Nanobody mutants against a thiamine-binding protein domain-containing protein

The target is a thiamine-binding protein domain-containing protein: MAIMEISVIPLGTGSTSLGRYVADIEKYLSEKNIPHKLTDMGTIIEGDVEELLKIAREVHEIPFKAGAKRVYTAIKIDDRRDKEVHLGDKVEHVKKHLNEAFT

Starting nanobody, numbered sequentially along the chain: EVQLLESGGGLVQPGGSLRLSCAASGFTLSFYDMYWVRQAPGKGPEWVSTISGRDGSTYYADSVKGRFTISRDNSKNTLYLQMNSLRAEDTAVYYCAKFFFLEGEVFGVYRGQGTLVTVSS

All structures and binding outcomes here come from a model, and none is measured.

What does I51M+F99L do to the starting nanobody?

Prediction: Computed binding goes down. In the starting binder, F99 in CDR3 rests against target helix residues V94 and L98, while I51 in CDR2 only grazes target L87. The mutant has no reliable pose. Losing the ring may weaken hydrophobic packing, but the two changes cannot be separated.

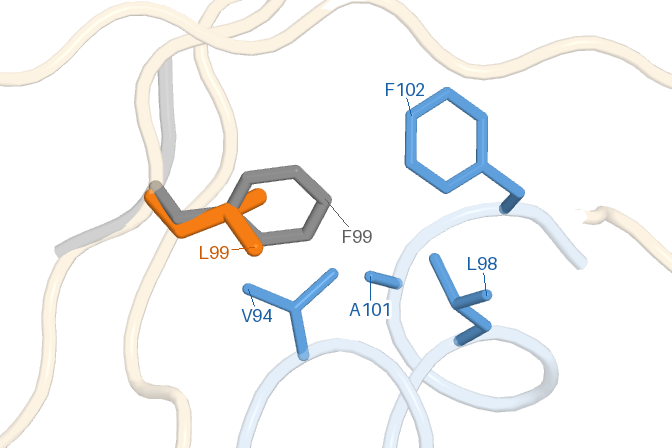
F99L, with the old side chain gray, the new one orange, and target V94, L98, A101 and F102 blue. In every panel, a dashed line is a polar contact in that particular model; the text counts only contacts that most of the models share.

The starting design remains the current lead. How does F107M compare?

Prediction: It is predicted to bind worse. The CDR3 ring lies against target H36, K37 and E46, and flexible methionine may replace that flat surface poorly. The new contacts are uncertain.

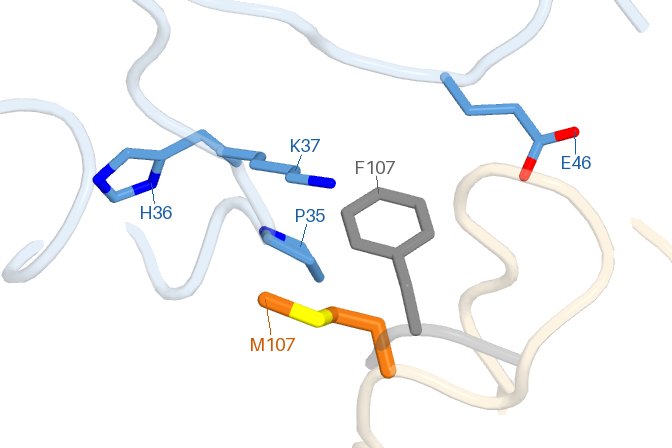
F107M beside target P35, H36, K37 and E46.

What happens with Y35I in CDR1?

Prediction: Binding is less likely, by the model. The tyrosine touches target V94, which a shorter, branched isoleucine may struggle to reach, though the mutant cannot be placed with confidence.

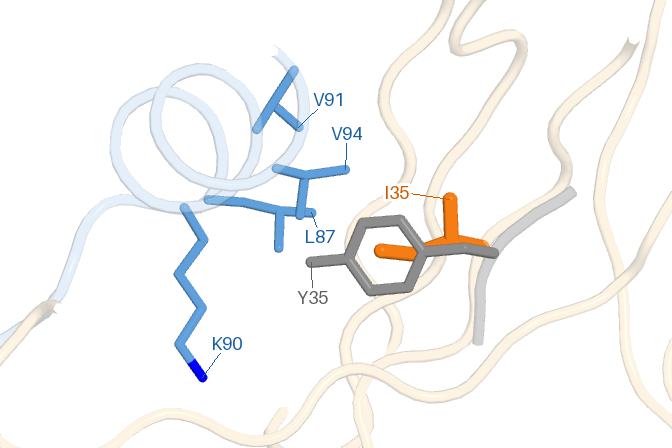
Y35I near target L87, K90, V91 and V94.

How does Y32L+Y59N fare?

Prediction: Computed binding goes down. Binder Y32 in CDR1 sits against target M1, G47 and E51, and hydrogen-bonds to E51 and the D48 backbone. Binder Y59 in CDR2 covers target L87 and G88. Leucine lacks the hydroxyl and asparagine offers little nonpolar surface, so either could be responsible. No dependable pose emerges.

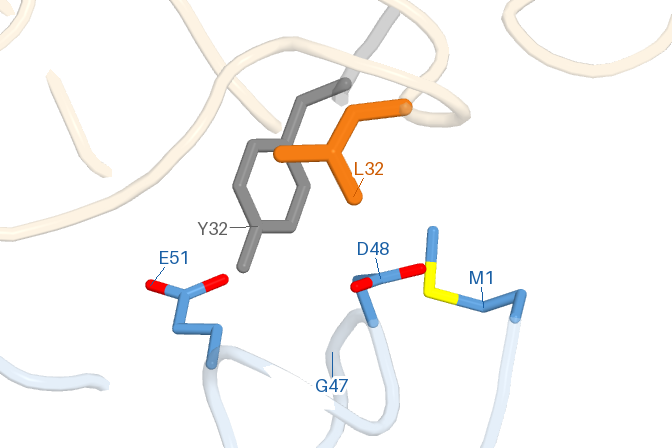
Y32L with target M1, G47, D48 and E51.

What is the effect of Y35F?

Prediction: Computed binding stays about level, and the change is not kept. Phenylalanine preserves the contact with target V94. Together with Y35I, this suggests that the ring matters more than its hydroxyl.

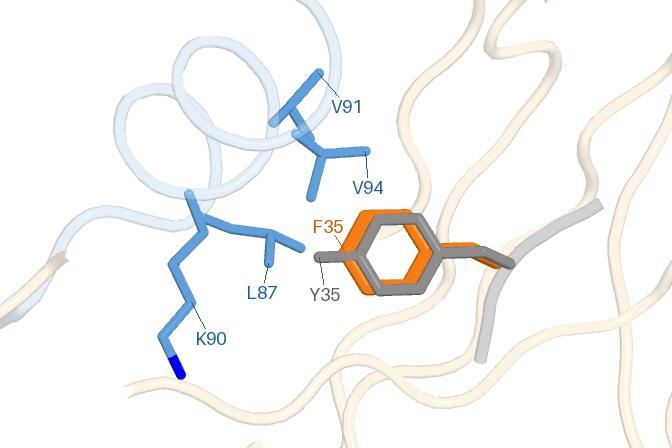
Y35F near target L87, K90, V91 and V94.

What follows from F101D in CDR3?

Prediction: The mutant is predicted to bind worse. Binder F101 leans on target K90 and V94 and makes a backbone hydrogen bond to target E46. The new pose is uncertain, but aspartate probably sacrifices hydrophobic contact while bringing a negative charge near that glutamate.

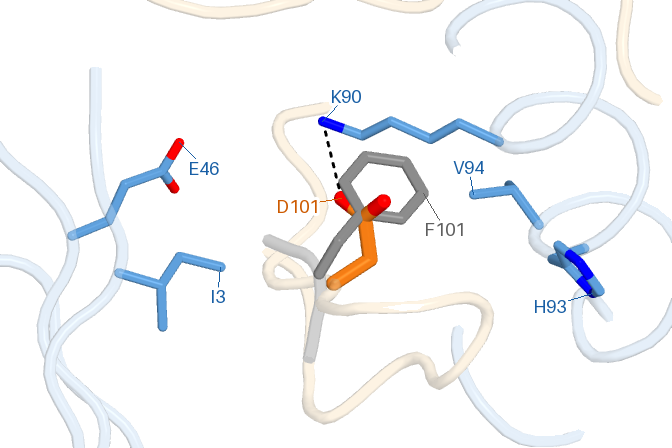
F101D among target I3, E46, K90, H93 and V94.

How does the model respond to Y110I in CDR3?

Prediction: Computed binding goes up, and this mutant becomes the current lead. Tyrosine touches and hydrogen-bonds to target N33, whereas isoleucine settles against target P35. Binder F107 also gains contact with P35, and binder Y32 with target D48. Nonpolar packing around the proline seems to outweigh the lost hydrogen bond.

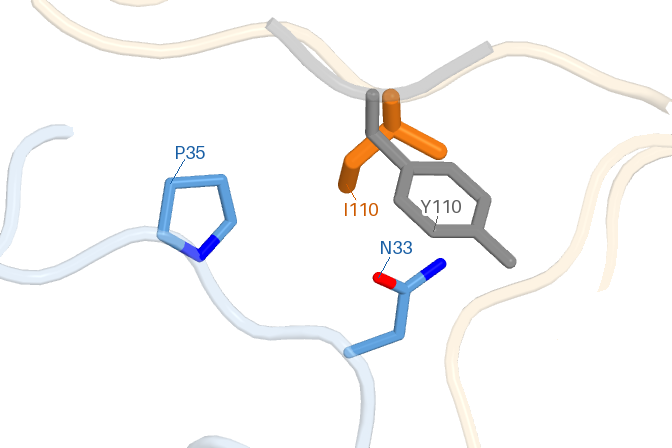
Y110I beside target N33 and P35.

With Y110I in place, what does F107Q do?

Prediction: It makes binding less likely, by the model. The ring covers target P35, H36 and E46, but glutamine merely brushes target K37, and binder Y32 loses its packing against target D48. A flexible polar side chain appears to fill this site poorly.

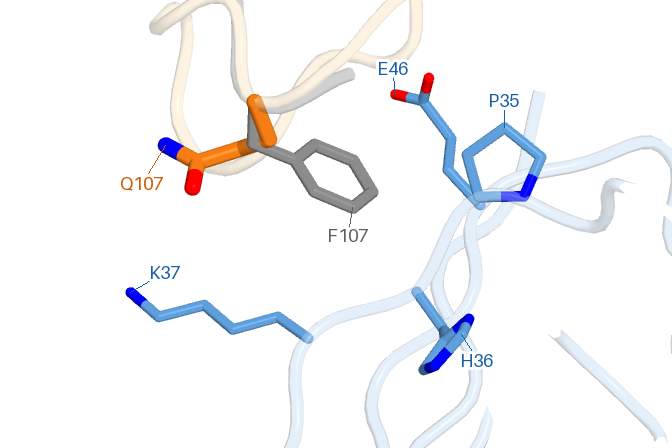
F107Q beside target P35, H36, K37 and E46.

What about F27Y in CDR1?

Prediction: Computed binding goes down. Phenylalanine hardly reaches target E51, while tyrosine meets target I34 and P35 and makes a backbone hydrogen bond to N33. Binder K98 also gains a salt bridge with target E46. However, binder Y32 and F107 lose their packing against target D48 and P35, respectively. This mix of gains and losses does not clearly explain the result.

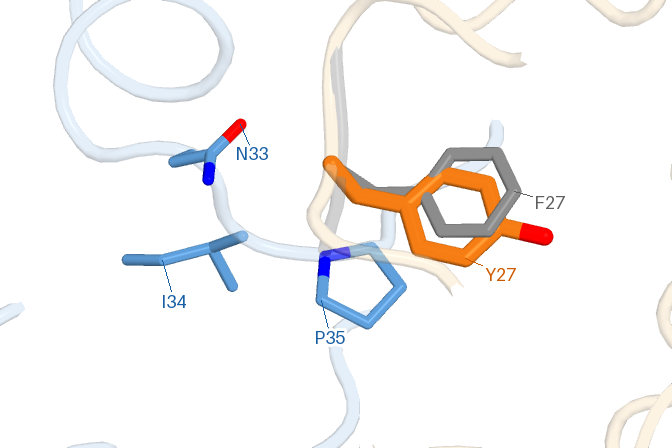
F27Y with target N33, I34 and P35, the old binder overlaid on the new pose.

Where does G108L+I110Y stand against the current lead?

Prediction: It is predicted to bind far worse. In the current lead, I110 rests on target P35 and G108 just skims it. Restoring tyrosine undoes the earlier gain, and leucine may crowd the loop or restrict a bend that glycine allows. The mutant has no trustworthy pose, and each change's share is unknown.

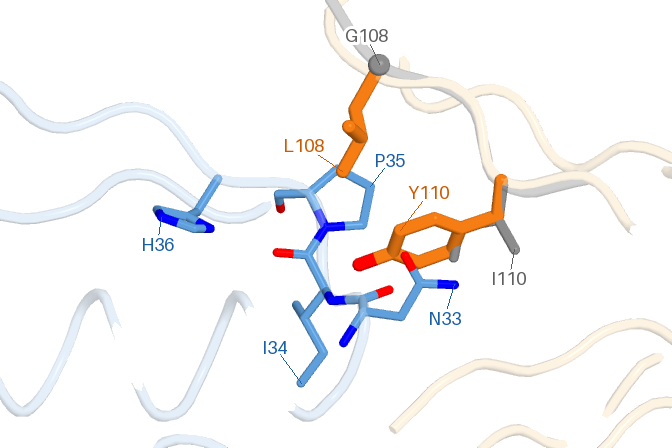
G108L+I110Y overlaid on the earlier design's pose, with target N33, I34, P35 and H36.

What comes of F100Y+F101L in CDR3?

Prediction: Computed binding is about the same, so the current lead stays. Binder position 100 keeps target P35 but loses E46. Position 101 retains its backbone hydrogen bond to E46 while giving up packing against target K90, H93 and V94. Binder E105 shifts its hydrogen bond from target H93 to H97, and binder V106 lets go of H93. The ring at 101 seems dispensable, at least in this pairing.

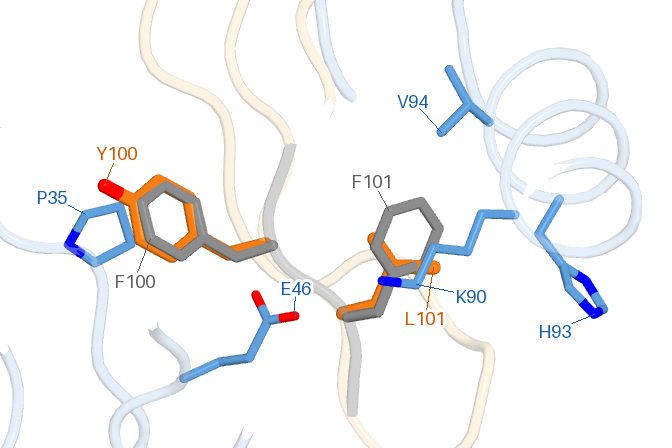
F100Y+F101L among target P35, E46, K90, H93 and V94.

How does L102F in CDR3 compare?

Prediction: Binding is about as likely as before, by the model, and the change is not adopted. Both side chains touch target I3 and I44, and the ring also reaches target K37. Binder Y32 loses its packing against target D48, perhaps offsetting that gain.

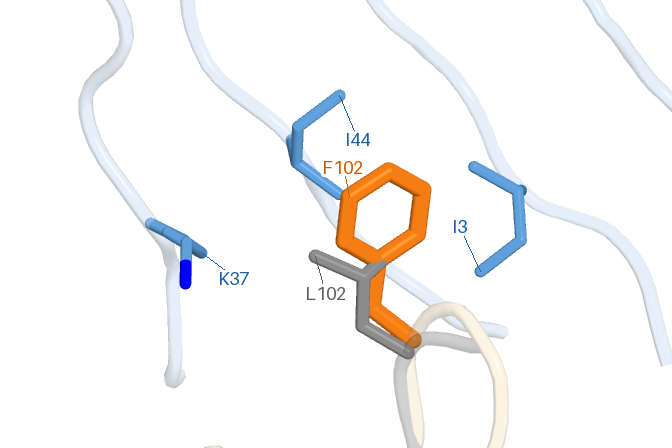
L102F against target I3, K37 and I44.

What does F107Y do?

Prediction: This mutant is predicted to bind better and becomes the current lead. Tyrosine keeps the ring's contacts with target P35, H36 and E46, adds K37, and hydrogen-bonds to the backbones of P35 and E46. Binder L102 also reaches K37, though binder E105 and V106 lose their hold on target H93. The hydroxyl plausibly anchors a ring that already fits.

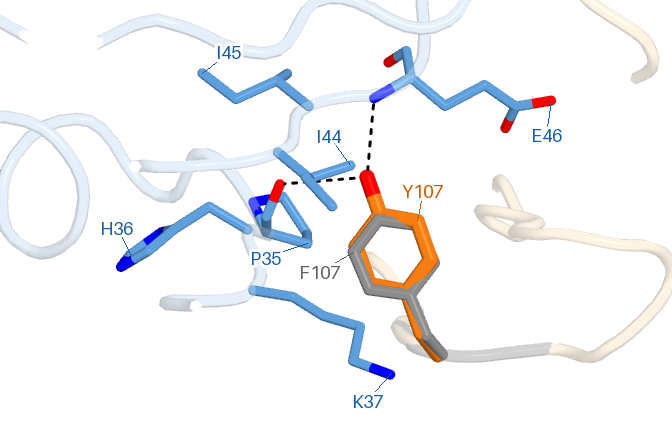
F107Y with target P35, H36, K37, I44, I45 and E46.

On top of Y110I+F107Y, what is the effect of F99L+F101R?

Prediction: Computed binding goes down sharply. In the current lead, F99 nestles against target V94, L98 and F102, and F101 against target K90 and V94. Leucine may underfill the first site, and arginine may be repelled by the lysine, but the mutant's placement is unreliable. Both mutants containing F99L fare poorly, yet neither tests it alone.

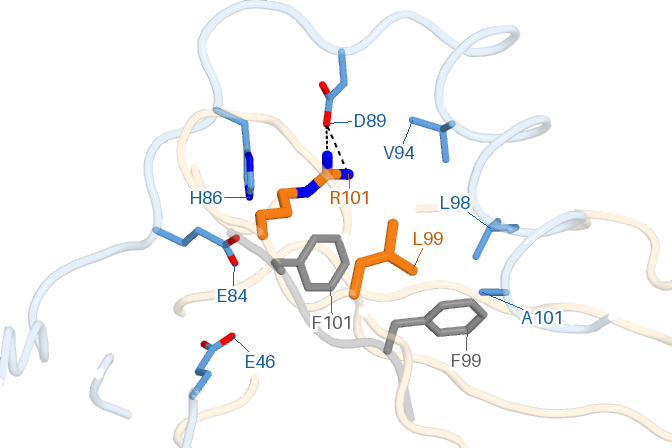
F99L+F101R with target E46, E84, H86, D89, V94, L98 and A101.

How does Y59L+L102Y fare?

Prediction: Binding is more likely, by the model, and both changes join the current lead. Binder L59 keeps the contact with target L87, which binder S52 now also touches. Binder Y102 meets target I3, K37 and I44, as leucine does. Meanwhile, binder F101 loses target V94, and binder Y107 loses target K37. The contacts give no clear reason for the gain, and neither change can be credited alone.

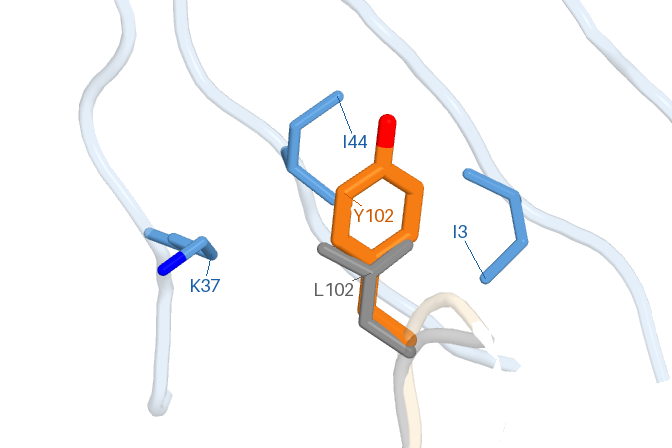
L102Y against target I3, K37 and I44.

What happens with Y107I?

Prediction: The mutant is predicted to bind far worse. Tyrosine spans target P35, H36 and E46 and hydrogen-bonds to the E46 backbone, while isoleucine only grazes target K37. Binder Y102 also loses K37. Renewed packing of binder F100 on target E46 and binder F101 on target V94 apparently cannot make up for the missing ring and hydroxyl.

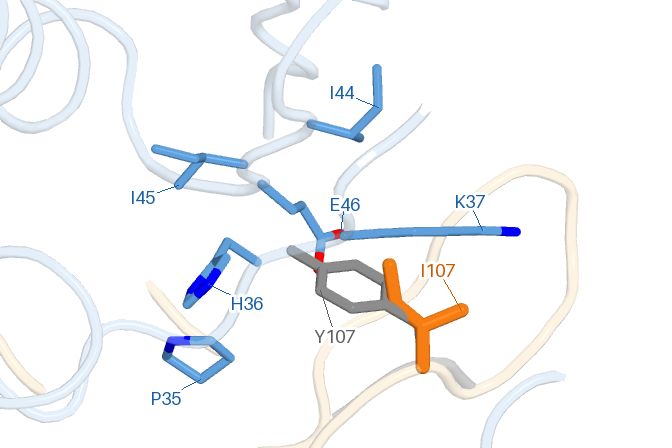
Y107I with target P35, H36, K37, I44, I45 and E46.

The best design overall carries Y59L+L102Y+F107Y+Y110I and is predicted to bind far better than the start, with a confidently modelled interface.

Its sequence: EVQLLESGGGLVQPGGSLRLSCAASGFTLSFYDMYWVRQAPGKGPEWVSTISGRDGSTLYADSVKGRFTISRDNSKNTLYLQMNSLRAEDTAVYYCAKFFFYEGEVYGVIRGQGTLVTVSS

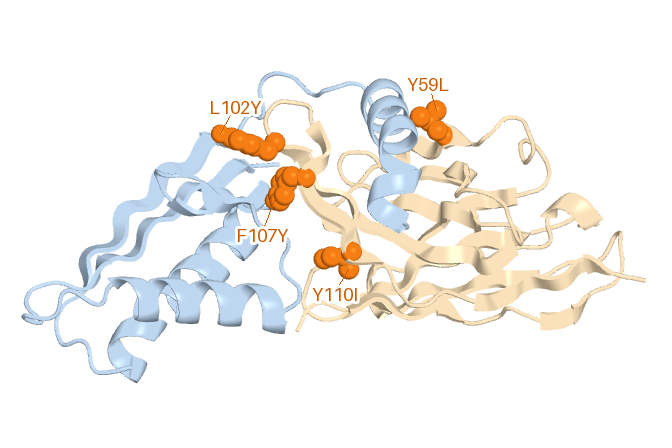
The final complex, with the target pale blue, the binder pale orange and side chains that differ from the start as orange spheres.

The predictions favor a binder whose CDR3 fits closely around target P35, H36 and E46. The clearest preferences are an aromatic ring at binder position 107, ideally tyrosine to bond with the target backbone, and isoleucine over tyrosine at 110. Binder position 102 accepts leucine or an aromatic ring against target I3 and I44, with tyrosine favored when paired with leucine at 59.

Along the target helix from L87 to F102, the favored surface is largely hydrophobic: a ring at binder position 35, phenylalanine retained at 99 and a nonpolar residue at 101. Binder framework residues V37, P45, W47 and Y95 also line this helix, and binder D33 pairs with target K90, though none of these is varied. Binder Y32 supplies hydrogen bonds to target D48 and E51.

The predictions argue against methionine, glutamine or isoleucine at binder position 107, isoleucine at 35, aspartate at 101 and tyrosine at 27. I51M, Y32L, Y59N, F99L, F101R and G108L also warrant caution, although each appears only alongside another change.